The target is the DnrO protein from Betaproteobacteria.

Target sequence: MKSKYLGVLVSVAFLMSGVTQAAGSASEHQHHSHASSAPQTLQLNAGSKWKTDATLRQVMNDINQAMTKALPRIHRNEFSNEGYQALARTIGQEVAHAVEHCKLEPKADGMLHLLIAELMGGAEAMEGKTTASRKAGAVRVREALKAYGKYFQHPGWTVPRG

Starting nanobody (VHH), numbered sequentially along the chain: EVQLVESGGGVVQPGGSLRLSCAASGFTSYIFYMYWYRQAAGIERELIASISLAGVTEYVDSVKGRFTISRDNSENTMYLQMNSLRAEDTGLYYCAAREYDSSGIELEYWGQGTLVTVSS

Structure prediction before any mutation:
């Protein structure tokens, strides 16, 4: 079910001990591997790139196309805040689609989630929600797209030049 | 249940070091970001460092070069190594974490804080 986003400053409940989160059950640690346990760094699959599915490839193509259109103006400092916000929404929507529908082997999924963290972090910066500049957010997305090509099988993959 | 538990706070002299830990448990998906926030008396809580699931770090200027954030993904534990501590670093240090559910909604969680006192 949908959980409320509550990054709030709720905040200042000094001295209130306070924030006790409700959580999943204690029995969730019965798995061999936990869904929240990701690899520490990107790695190849014993020297080979990780397999992808059609959903992931479509998502990454869509993000790559959006970035290819935007990056020239971004590098010339000619991209508006509204443009950054729209680009960030596109990236977020595509990532959500991948998370919801993509079916990869567990180790590949862990590797993919390292990239998803970078895509979402870059999108957040593009929205003006971090201490990094919006342009730095776009650079972060581009670097994630480069890493995707190094570690994942995607025929025809190329990254927008700067 | 989702929990973030900080530890490692204490009293230290200026120039000293402390290492804080934040152990995360009860998450059912990946923890995409973990953060350290600091709150000095009479001041709003401020973000001081962040680290992504991929290990990418960011710091505010006042701690760059003195503090190092890191995380161990296999243990869902984050650390803050604090060196060259100053009186201005005194405060309550909070761990925070963000995850995204399958609908793309950000969920943010907070620990209760650990106190760091830098005094001569």
């Amino acid at each position: 079910m949908k959980s409320k986003y509550l990054g709030v400053l709720v905040s200042v409940a000094f001295l209130m001990s306070g924030v006790t989160q409700a959580a999943g059950s204690a029995s969730e640690h019965q798995h061999h591997s936990h869904a929240s346990s990701a690899p520490q760094t990107l790695q190849l699959n014993a020297g080979s790139k990780w397999k992808t599915d059609a959903t992931l490839r479509q998502v990454m193509n869509d993000i790559n196309q959006a970035m290819t259109k935007a990056l020239p103006r971004i590098h010339r400092n000619e991209f508006s805040n509204e443009g950054y916000q729209a680009l960030a929404r596109t990236i977020g929507q595509e990532v959500a689609h991948a998370v919801e529908h993509c079916k990869l082997e567990p180790k590949a999924d862990g590797m993919l989630h390292l990239l998803i963290a970078e895509l979402m972090g870059g999108a957040e910066a593009m929205e003006g929600k971090t201490t990094a500049s919006r342009k730095a957010g776009a650079v972060r997305v581009r670097e994630a797209l480069k890493a995707y090509g190094k570690y994942f099988q995607h025929p025809g993959w190329t990254v927008p030049r700067g | 249940e989702v929990q973030l538990v900080e530890s490692g706070g204490g009293v230290v002299q200026p120039g000293g070091s402390l290492r804080l830990s934040c152990a995360a448990s009860g998450f059912t998906s990946y923890i995409f970001y973990m953060y350290w926030y600091r709150q000095a008396a009479g001041i709003e809580r401020e973000l001081i460092a962040s680290i992504s699931l991929a290990g990418v770090t960011e710091y505010v200027d006042s701690v760059k070069g003195r503090f190092t954030i890191s995380r161990d993904n296999s243990e869902n534990t984050m650390y803050l190594q604090m060196n060259s501590l100053r009186a201005e670093d005194t405060g309550l240090y909070y761990c925070a974490a963000r995850e995204y559910d399958s609908s793309g909604i950000e969920l943010e969680y907070w620990g209760q804080g650990t106190l760091v006192t830098v005094s001569s």

All structures and binding effects described here are computed predictions, and none has been measured.

## Design 1: Asp101Ser

Asp101Ser, in the binder's CDR3, ranks far lower than the parent sequence, which at this point is the starting nanobody. Asp101 has no persistent contact with the target, yet the serine variant cannot be placed reliably on DnrO. The contacts do not explain the result, and the swap is dropped.

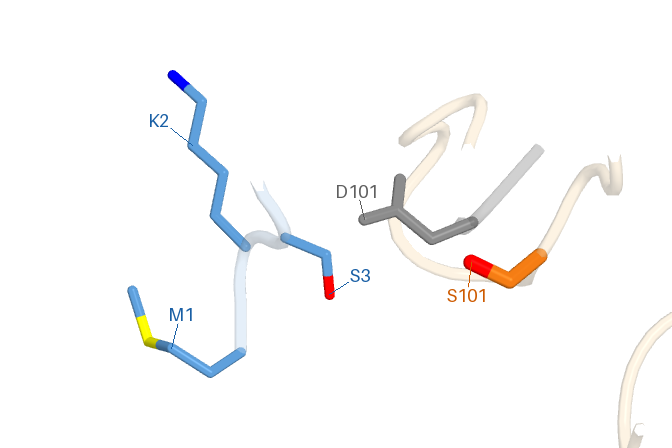
Asp101Ser is overlaid on the parent pose near target Met1, Lys2 and Ser3, with the old side chain gray, the new one orange and target residues blue. These views use one predicted model apiece and draw its polar contacts as dashes; the text counts only contacts that most of the models share.

## Design 2: Glu106Arg

The calculation strongly disfavors Glu106Arg in CDR3. The parent's glutamate rests against target Tyr5 and lies close to the like charge of target Glu124. Reversing the charge might be expected to relieve that repulsion, but the arginine variant has no well-defined binding mode. Charge complementarity alone appears insufficient here, and the parent sequence stands.

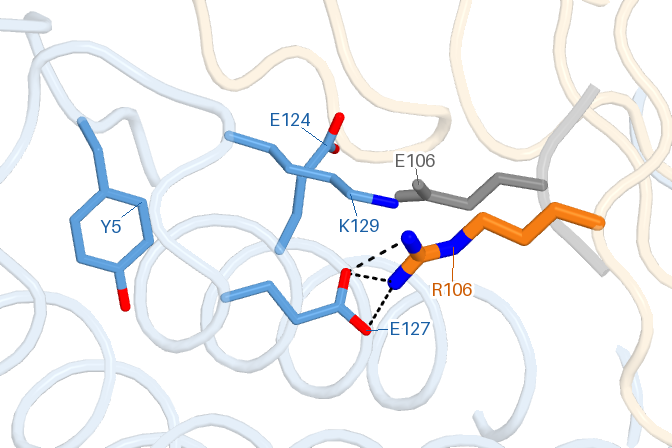
Glu106Arg is shown with target Tyr5, Glu124, Glu127 and Lys129.

## Design 3: Arg98Ser

Arg98Ser underperforms in silico by a wide margin and is not kept. In the parent, this CDR3 arginine forms a salt bridge with target Glu124. Serine has neither the charge nor the reach to replace it, which may be why the variant's position on the target becomes uncertain.

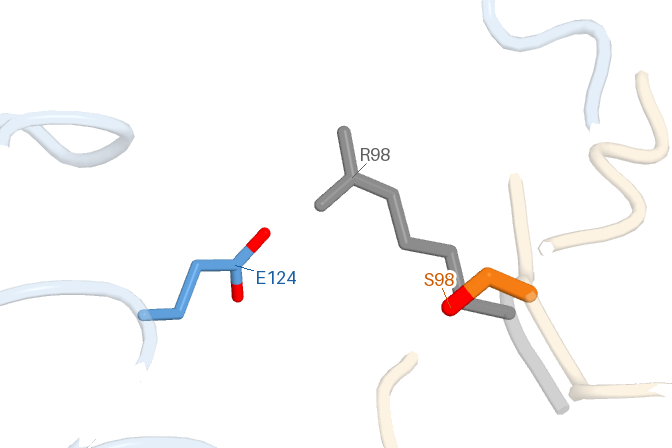
Arg98Ser is superimposed on the parent pose beside target Glu124.

## Design 4: Phe32Ser

In CDR1, Phe32Ser is computed to be highly unfavorable. The phenylalanine ring lies against His113, Ile116 and Ala117 on a target helix, whereas the serine variant yields no dependable complex. A small polar side chain probably cannot cover this largely nonpolar patch. The swap is discarded.

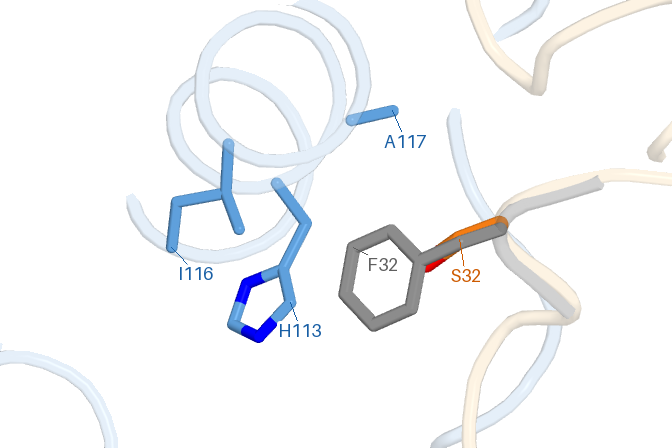
Phe32Ser appears on the parent pose with target His113, Ile116 and Ala117.

## Design 5: Ser102Ile

Ser102Ile ranks far below the parent sequence, which is retained. This CDR3 serine only grazes target Ala96 and Glu100, and with isoleucine the binder's placement is unresolved. A larger, branched side chain might crowd the site or alter the loop, although such faint contacts offer little evidence.

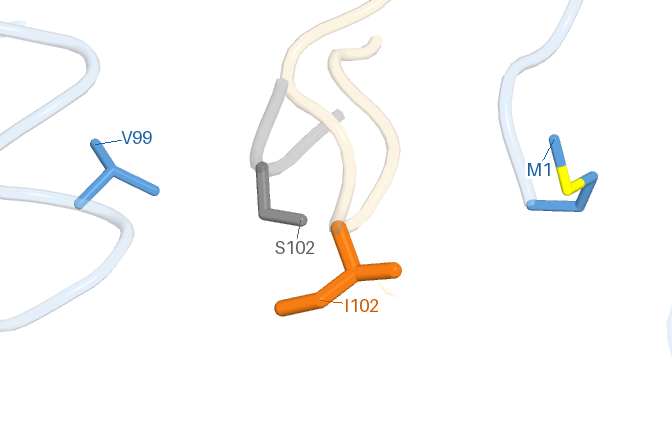
Ser102Ile is laid onto the parent pose near target Met1 and Val99.

## Design 6: Glu108Trp

Glu108Trp, also in CDR3, is heavily disfavored by the calculation. The glutamate makes only marginal contact with target Val8. Tryptophan offers much more nonpolar surface, but no credible arrangement of the complex emerges to make use of it, and the swap is set aside.

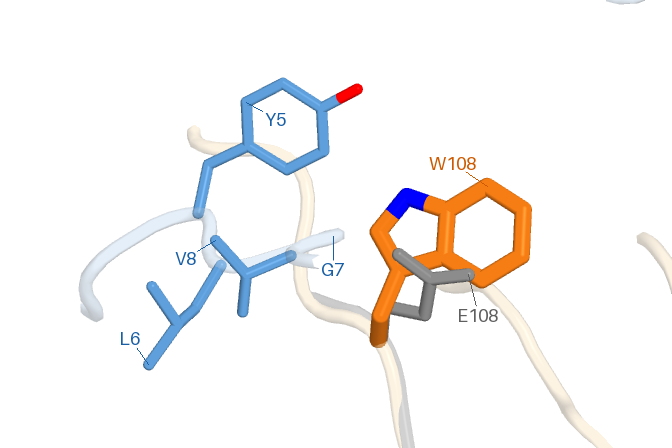
Glu108Trp is overlaid on the parent pose with target Tyr5, Leu6, Gly7 and Val8.

## Design 7: Ala54Asn

With Ala54Asn in CDR2, the design ranks much lower. The alanine methyl group sits against target Leu114 and Glu118, while the asparagine variant cannot be positioned with confidence. One plausible reading is that this spot has little room for a larger, polar amide. Alanine stays.

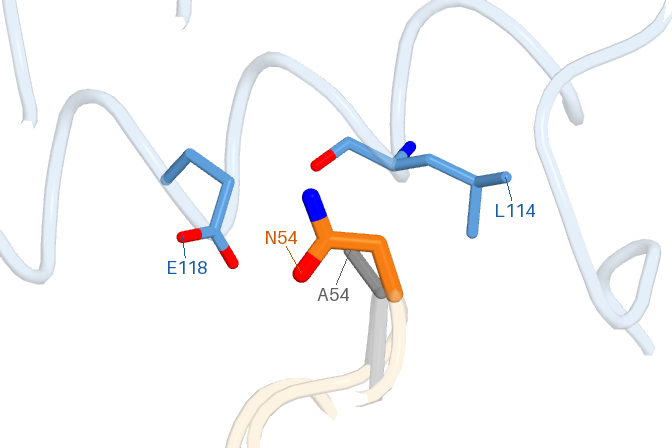
Ala54Asn is placed on the parent pose beside target Leu114 and Glu118.

## Design 8: Ser102Arg

Ser102Arg greatly underperforms the parent sequence in silico and is dropped. The serine's glancing contacts with target Ala96 and Glu100 give way to an ill-defined complex. Since isoleucine and arginine differ chemically but fare alike, the CDR3 loop may need a small residue at this position.

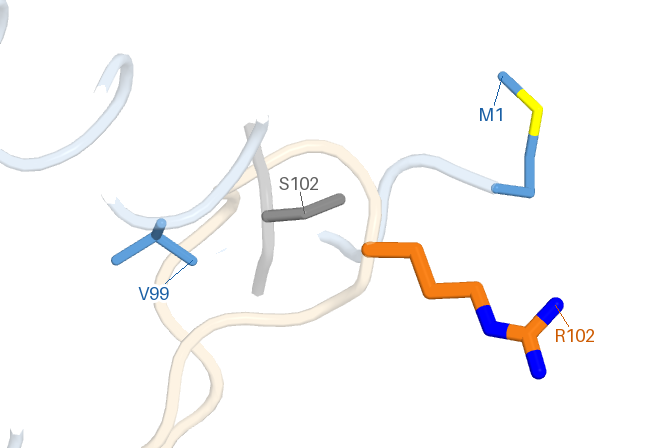
Ser102Arg is superimposed on the parent pose with target Met1 and Val99.

## Design 9: Glu108Val

Glu108Val is computed to be very unfavorable, so glutamate is retained. Like tryptophan, valine leaves the binding mode undetermined, which argues against bulk as the sole cause. Both swaps remove a negative charge from CDR3, but the parent's slight contact with target Val8 does not show why that would matter.

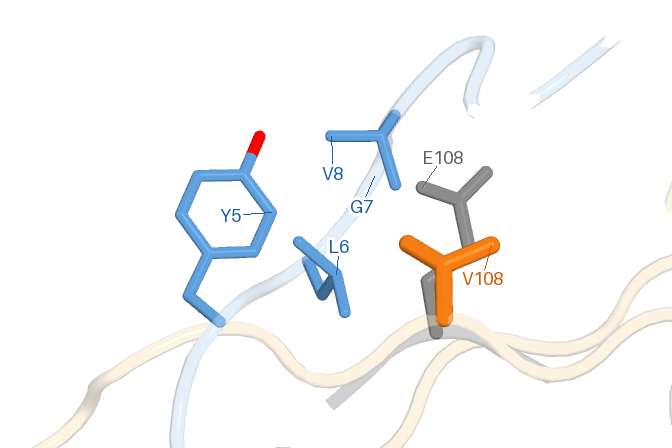
Glu108Val appears on the parent pose alongside target Tyr5, Leu6, Gly7 and Val8.

## Design 10: Tyr30Ser

The CDR1 swap Tyr30Ser ranks far lower and is not carried forward. The tyrosine lies against target Ala35, Ala38 and His113 and forms a hydrogen bond with target Asp109. Serine keeps a hydroxyl but is probably too short to span these residues, and the variant has no reliable placement.

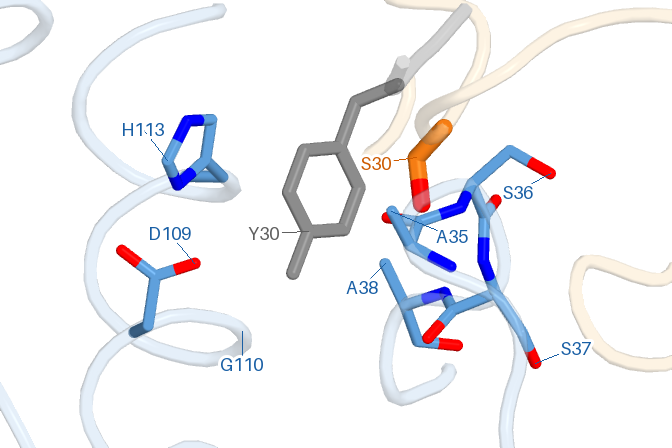
Tyr30Ser is laid onto the parent pose among target residues including Ala35, Ala38, Asp109 and His113.

## Design 11: Tyr35Gln

Tyr35Gln ranks about level with the parent sequence. This CDR1 tyrosine only brushes target Glu124, and glutamine makes no lasting contact. The binder shifts, bringing its Leu107 against target Phe14. The ring seems to contribute little in this background, but the swap brings no clear gain and is not adopted.

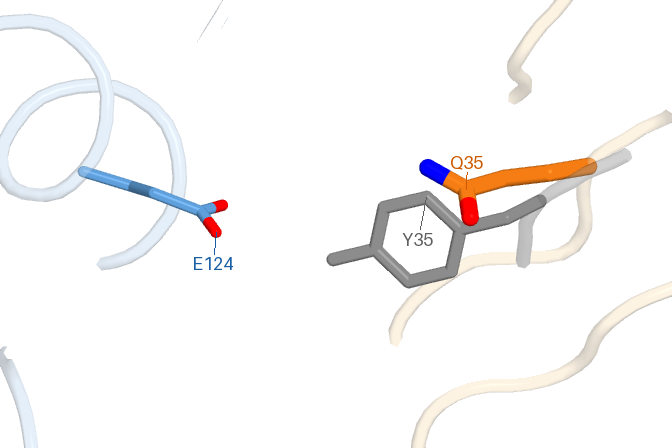
Tyr35Gln is shown next to target Glu124.

## Design 12: Val56Lys

The calculation sharply disfavors Val56Lys in CDR2. Valine rests against target Glu118. Lysine could in principle pair with that acid, yet no trustworthy complex is predicted. Compact packing may suit the position better than a long, charged side chain does, and the parent sequence is unchanged.

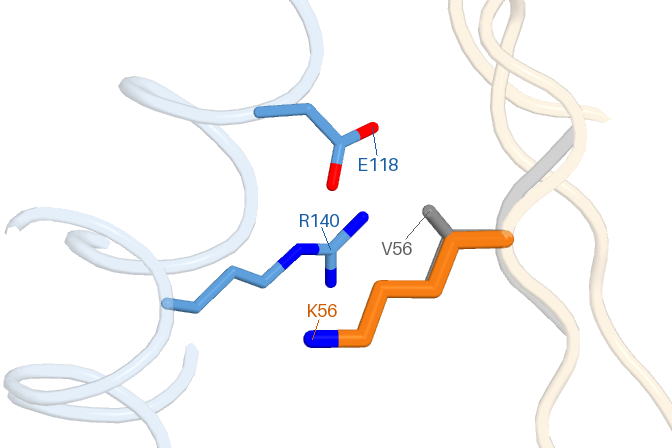
Val56Lys is overlaid on the parent pose with target Glu118 and Arg140.

## Design 13: Tyr30Asn

Tyr30Asn underperforms severely in silico, and tyrosine is kept. Asparagine can form hydrogen bonds, but the variant settles into no clear orientation that would replace the contacts with target Ala35, Ala38, Asp109 and His113. Together with Tyr30Ser, this suggests that the ring's reach and surface matter more than polarity alone.

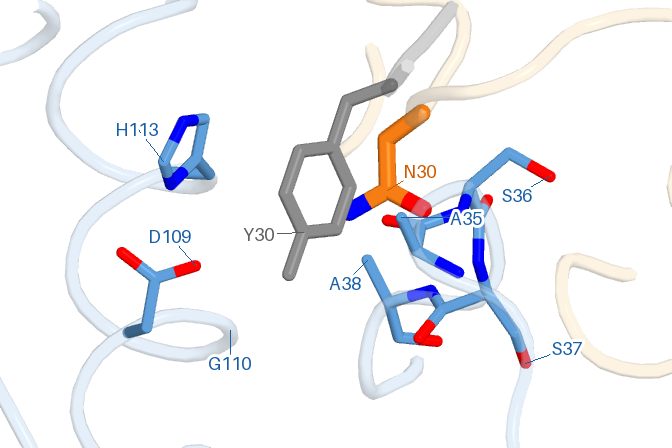
Tyr30Asn is placed on the parent pose near target residues including Ala35, Ala38, Asp109 and His113.

## Design 14: Phe32Leu

Phe32Leu ranks far higher, and this design becomes the parent sequence. Where phenylalanine meets target His113, Ile116 and Ala117, leucine contacts Ala117 alone. The binder also moves, so that its Tyr30 gains contact with target Ser37 and a hydrogen bond to the backbone of target Gly110.

Read alongside Phe32Ser, the result suggests that position 32 needs a hydrophobic side chain, and that a smaller aliphatic one lets CDR1 settle against the helix more comfortably than a rigid ring does. The benefit may thus arise partly at a neighboring residue.

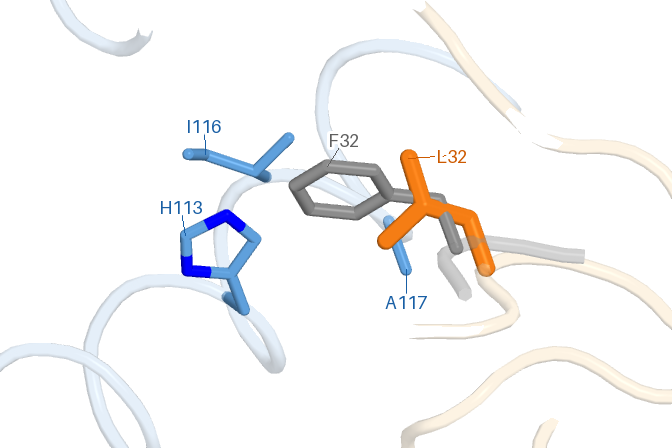
Phe32Leu is shown with target His113, Ile116 and Ala117.

## Design 15: Leu53Tyr

Added to the Phe32Leu parent, Leu53Tyr is computed to be strongly unfavorable. This CDR2 leucine nestles against target Ala38, His113 and Leu114, whereas the tyrosine variant has no convincing fit. The longer ring and its polar hydroxyl may be hard to accommodate among those residues. Leucine is retained.

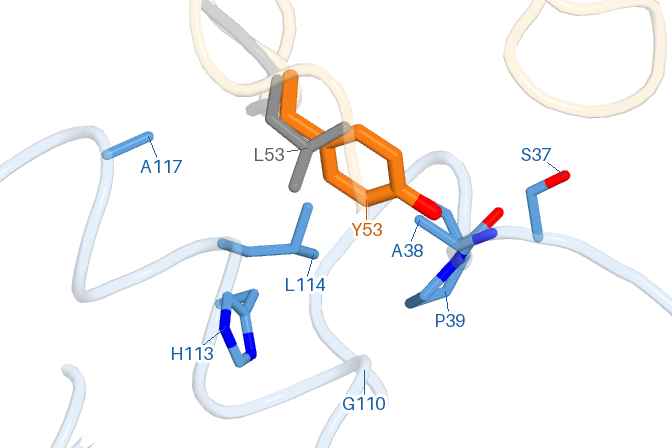
Leu53Tyr is superimposed on the parent pose among target residues including Ala38, His113 and Leu114.

## Design 16: Tyr33Leu

Tyr33Leu outperforms the parent sequence in silico and is carried forward with Phe32Leu. The CDR1 tyrosine contacts target Ala117 and Gly121, with hydrogen bonds to the Ala117 backbone and to target Arg140. Leucine gives up those bonds and lies against target Met120 and Gly121. As the binder repositions, its framework Leu47 reaches target Thr131, while its Tyr30 loses the contact with target Ser37 and the hydrogen bonds to Asp109 and the Gly110 backbone.

A nonpolar fit over the methionine and the helix surface left open by glycine appears to outweigh the lost hydrogen bonds, though the new framework contact may also help.

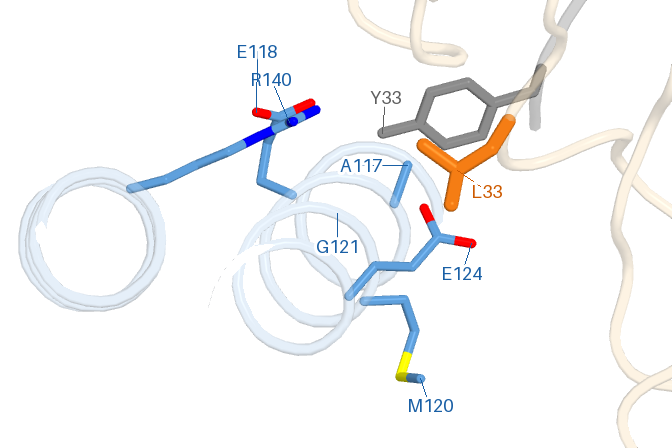
Tyr33Leu is shown with target residues including Ala117, Met120, Gly121 and Arg140.

## Design 17: Glu106Leu

The calculation favors Glu106Leu over the Phe32Leu/Tyr33Leu parent, and the swap is kept. The CDR3 glutamate sits near the negative charge of target Glu124, whereas leucine rests directly against that residue. The pose adjusts again: binder Leu32 meets target Met120, binder Arg98 forms a hydrogen bond to the backbone of target Lys129, and binder Tyr100 contacts target Gly92.

Relief of repulsion probably contributes. However, arginine also removes the negative charge and ranks far lower, albeit in the starting background, so a neutral side chain of moderate size seems to be what suits this site.

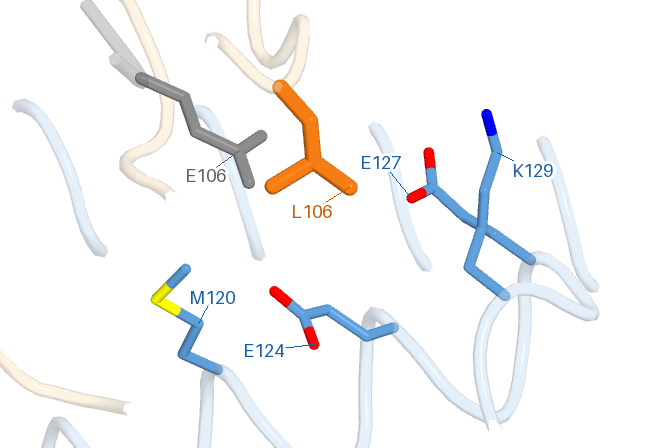
Glu106Leu is shown with the previous binder laid onto the new pose, near target Met120, Glu124, Glu127 and Lys129.

## Final design and interface preferences

The best design overall is Phe32Leu/Tyr33Leu/Glu106Leu, which ranks far higher than the starting nanobody and has a confidently predicted interface.

Final sequence: EVQLVESGGGVVQPGGSLRLSCAASGFTSYILLMYWYRQAAGIERELIASISLAGVTEYVDSVKGRFTISRDNSENTMYLQMNSLRAEDTGLYYCAAREYDSSGILLEYWGQGTLVTVSS

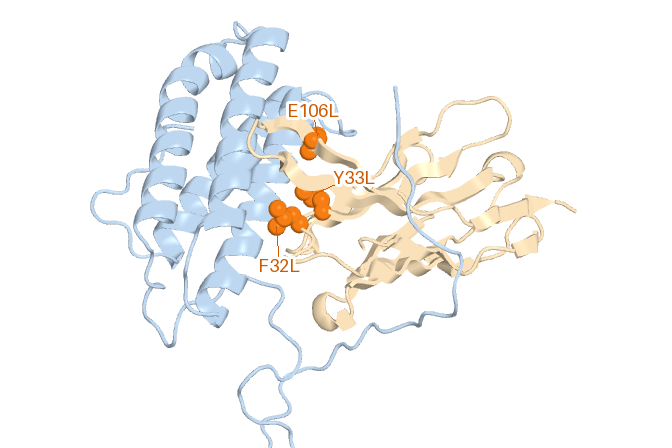
The whole final complex has the target in pale blue and the binder in pale orange, with the Phe32Leu/Tyr33Leu/Glu106Leu side chains as orange spheres.

The predictions favor a binder that covers the target's helical surface from Gly110 to Glu124 with mostly medium or small nonpolar side chains. Binder Leu32 lies over target His113, Ile116, Ala117 and Met120, Leu33 over Met120 and Gly121, Leu53 over His113 and Leu114, and Leu106 over Glu124. Leucine is preferred to the aromatic alternative at positions 32, 33 and 53, and to either charged residue at 106. Compact Ala54 and Val56 extend the contact over target Leu114 and Glu118. Position 30, against target Gly110 and His113, favors tyrosine over short polar residues.

Polar contacts surround this modelled core. Binder Arg98 forms a salt bridge with target Glu124 and is strongly preferred to serine. Binder Tyr35 forms a hydrogen bond with the same glutamate, although replacing it is neutral in the starting background. Other contacts are untested by any swap, including the salt bridge from binder Glu58 to target Arg140, the hydrogen bonds from binder Ser52 and Tyr100 to target Glu118 and Glu127, respectively, and the packing of binder Trp110 against target Ser3 to Tyr5.

The predictions disfavor small polar residues at binder positions 30, 32 and 98, the larger residues tried at 53, 54 and 102, and positive charges at 56 or 106 despite the neighboring target glutamates. They also favor keeping binder Asp101 and Glu108, for reasons that direct contacts do not reveal.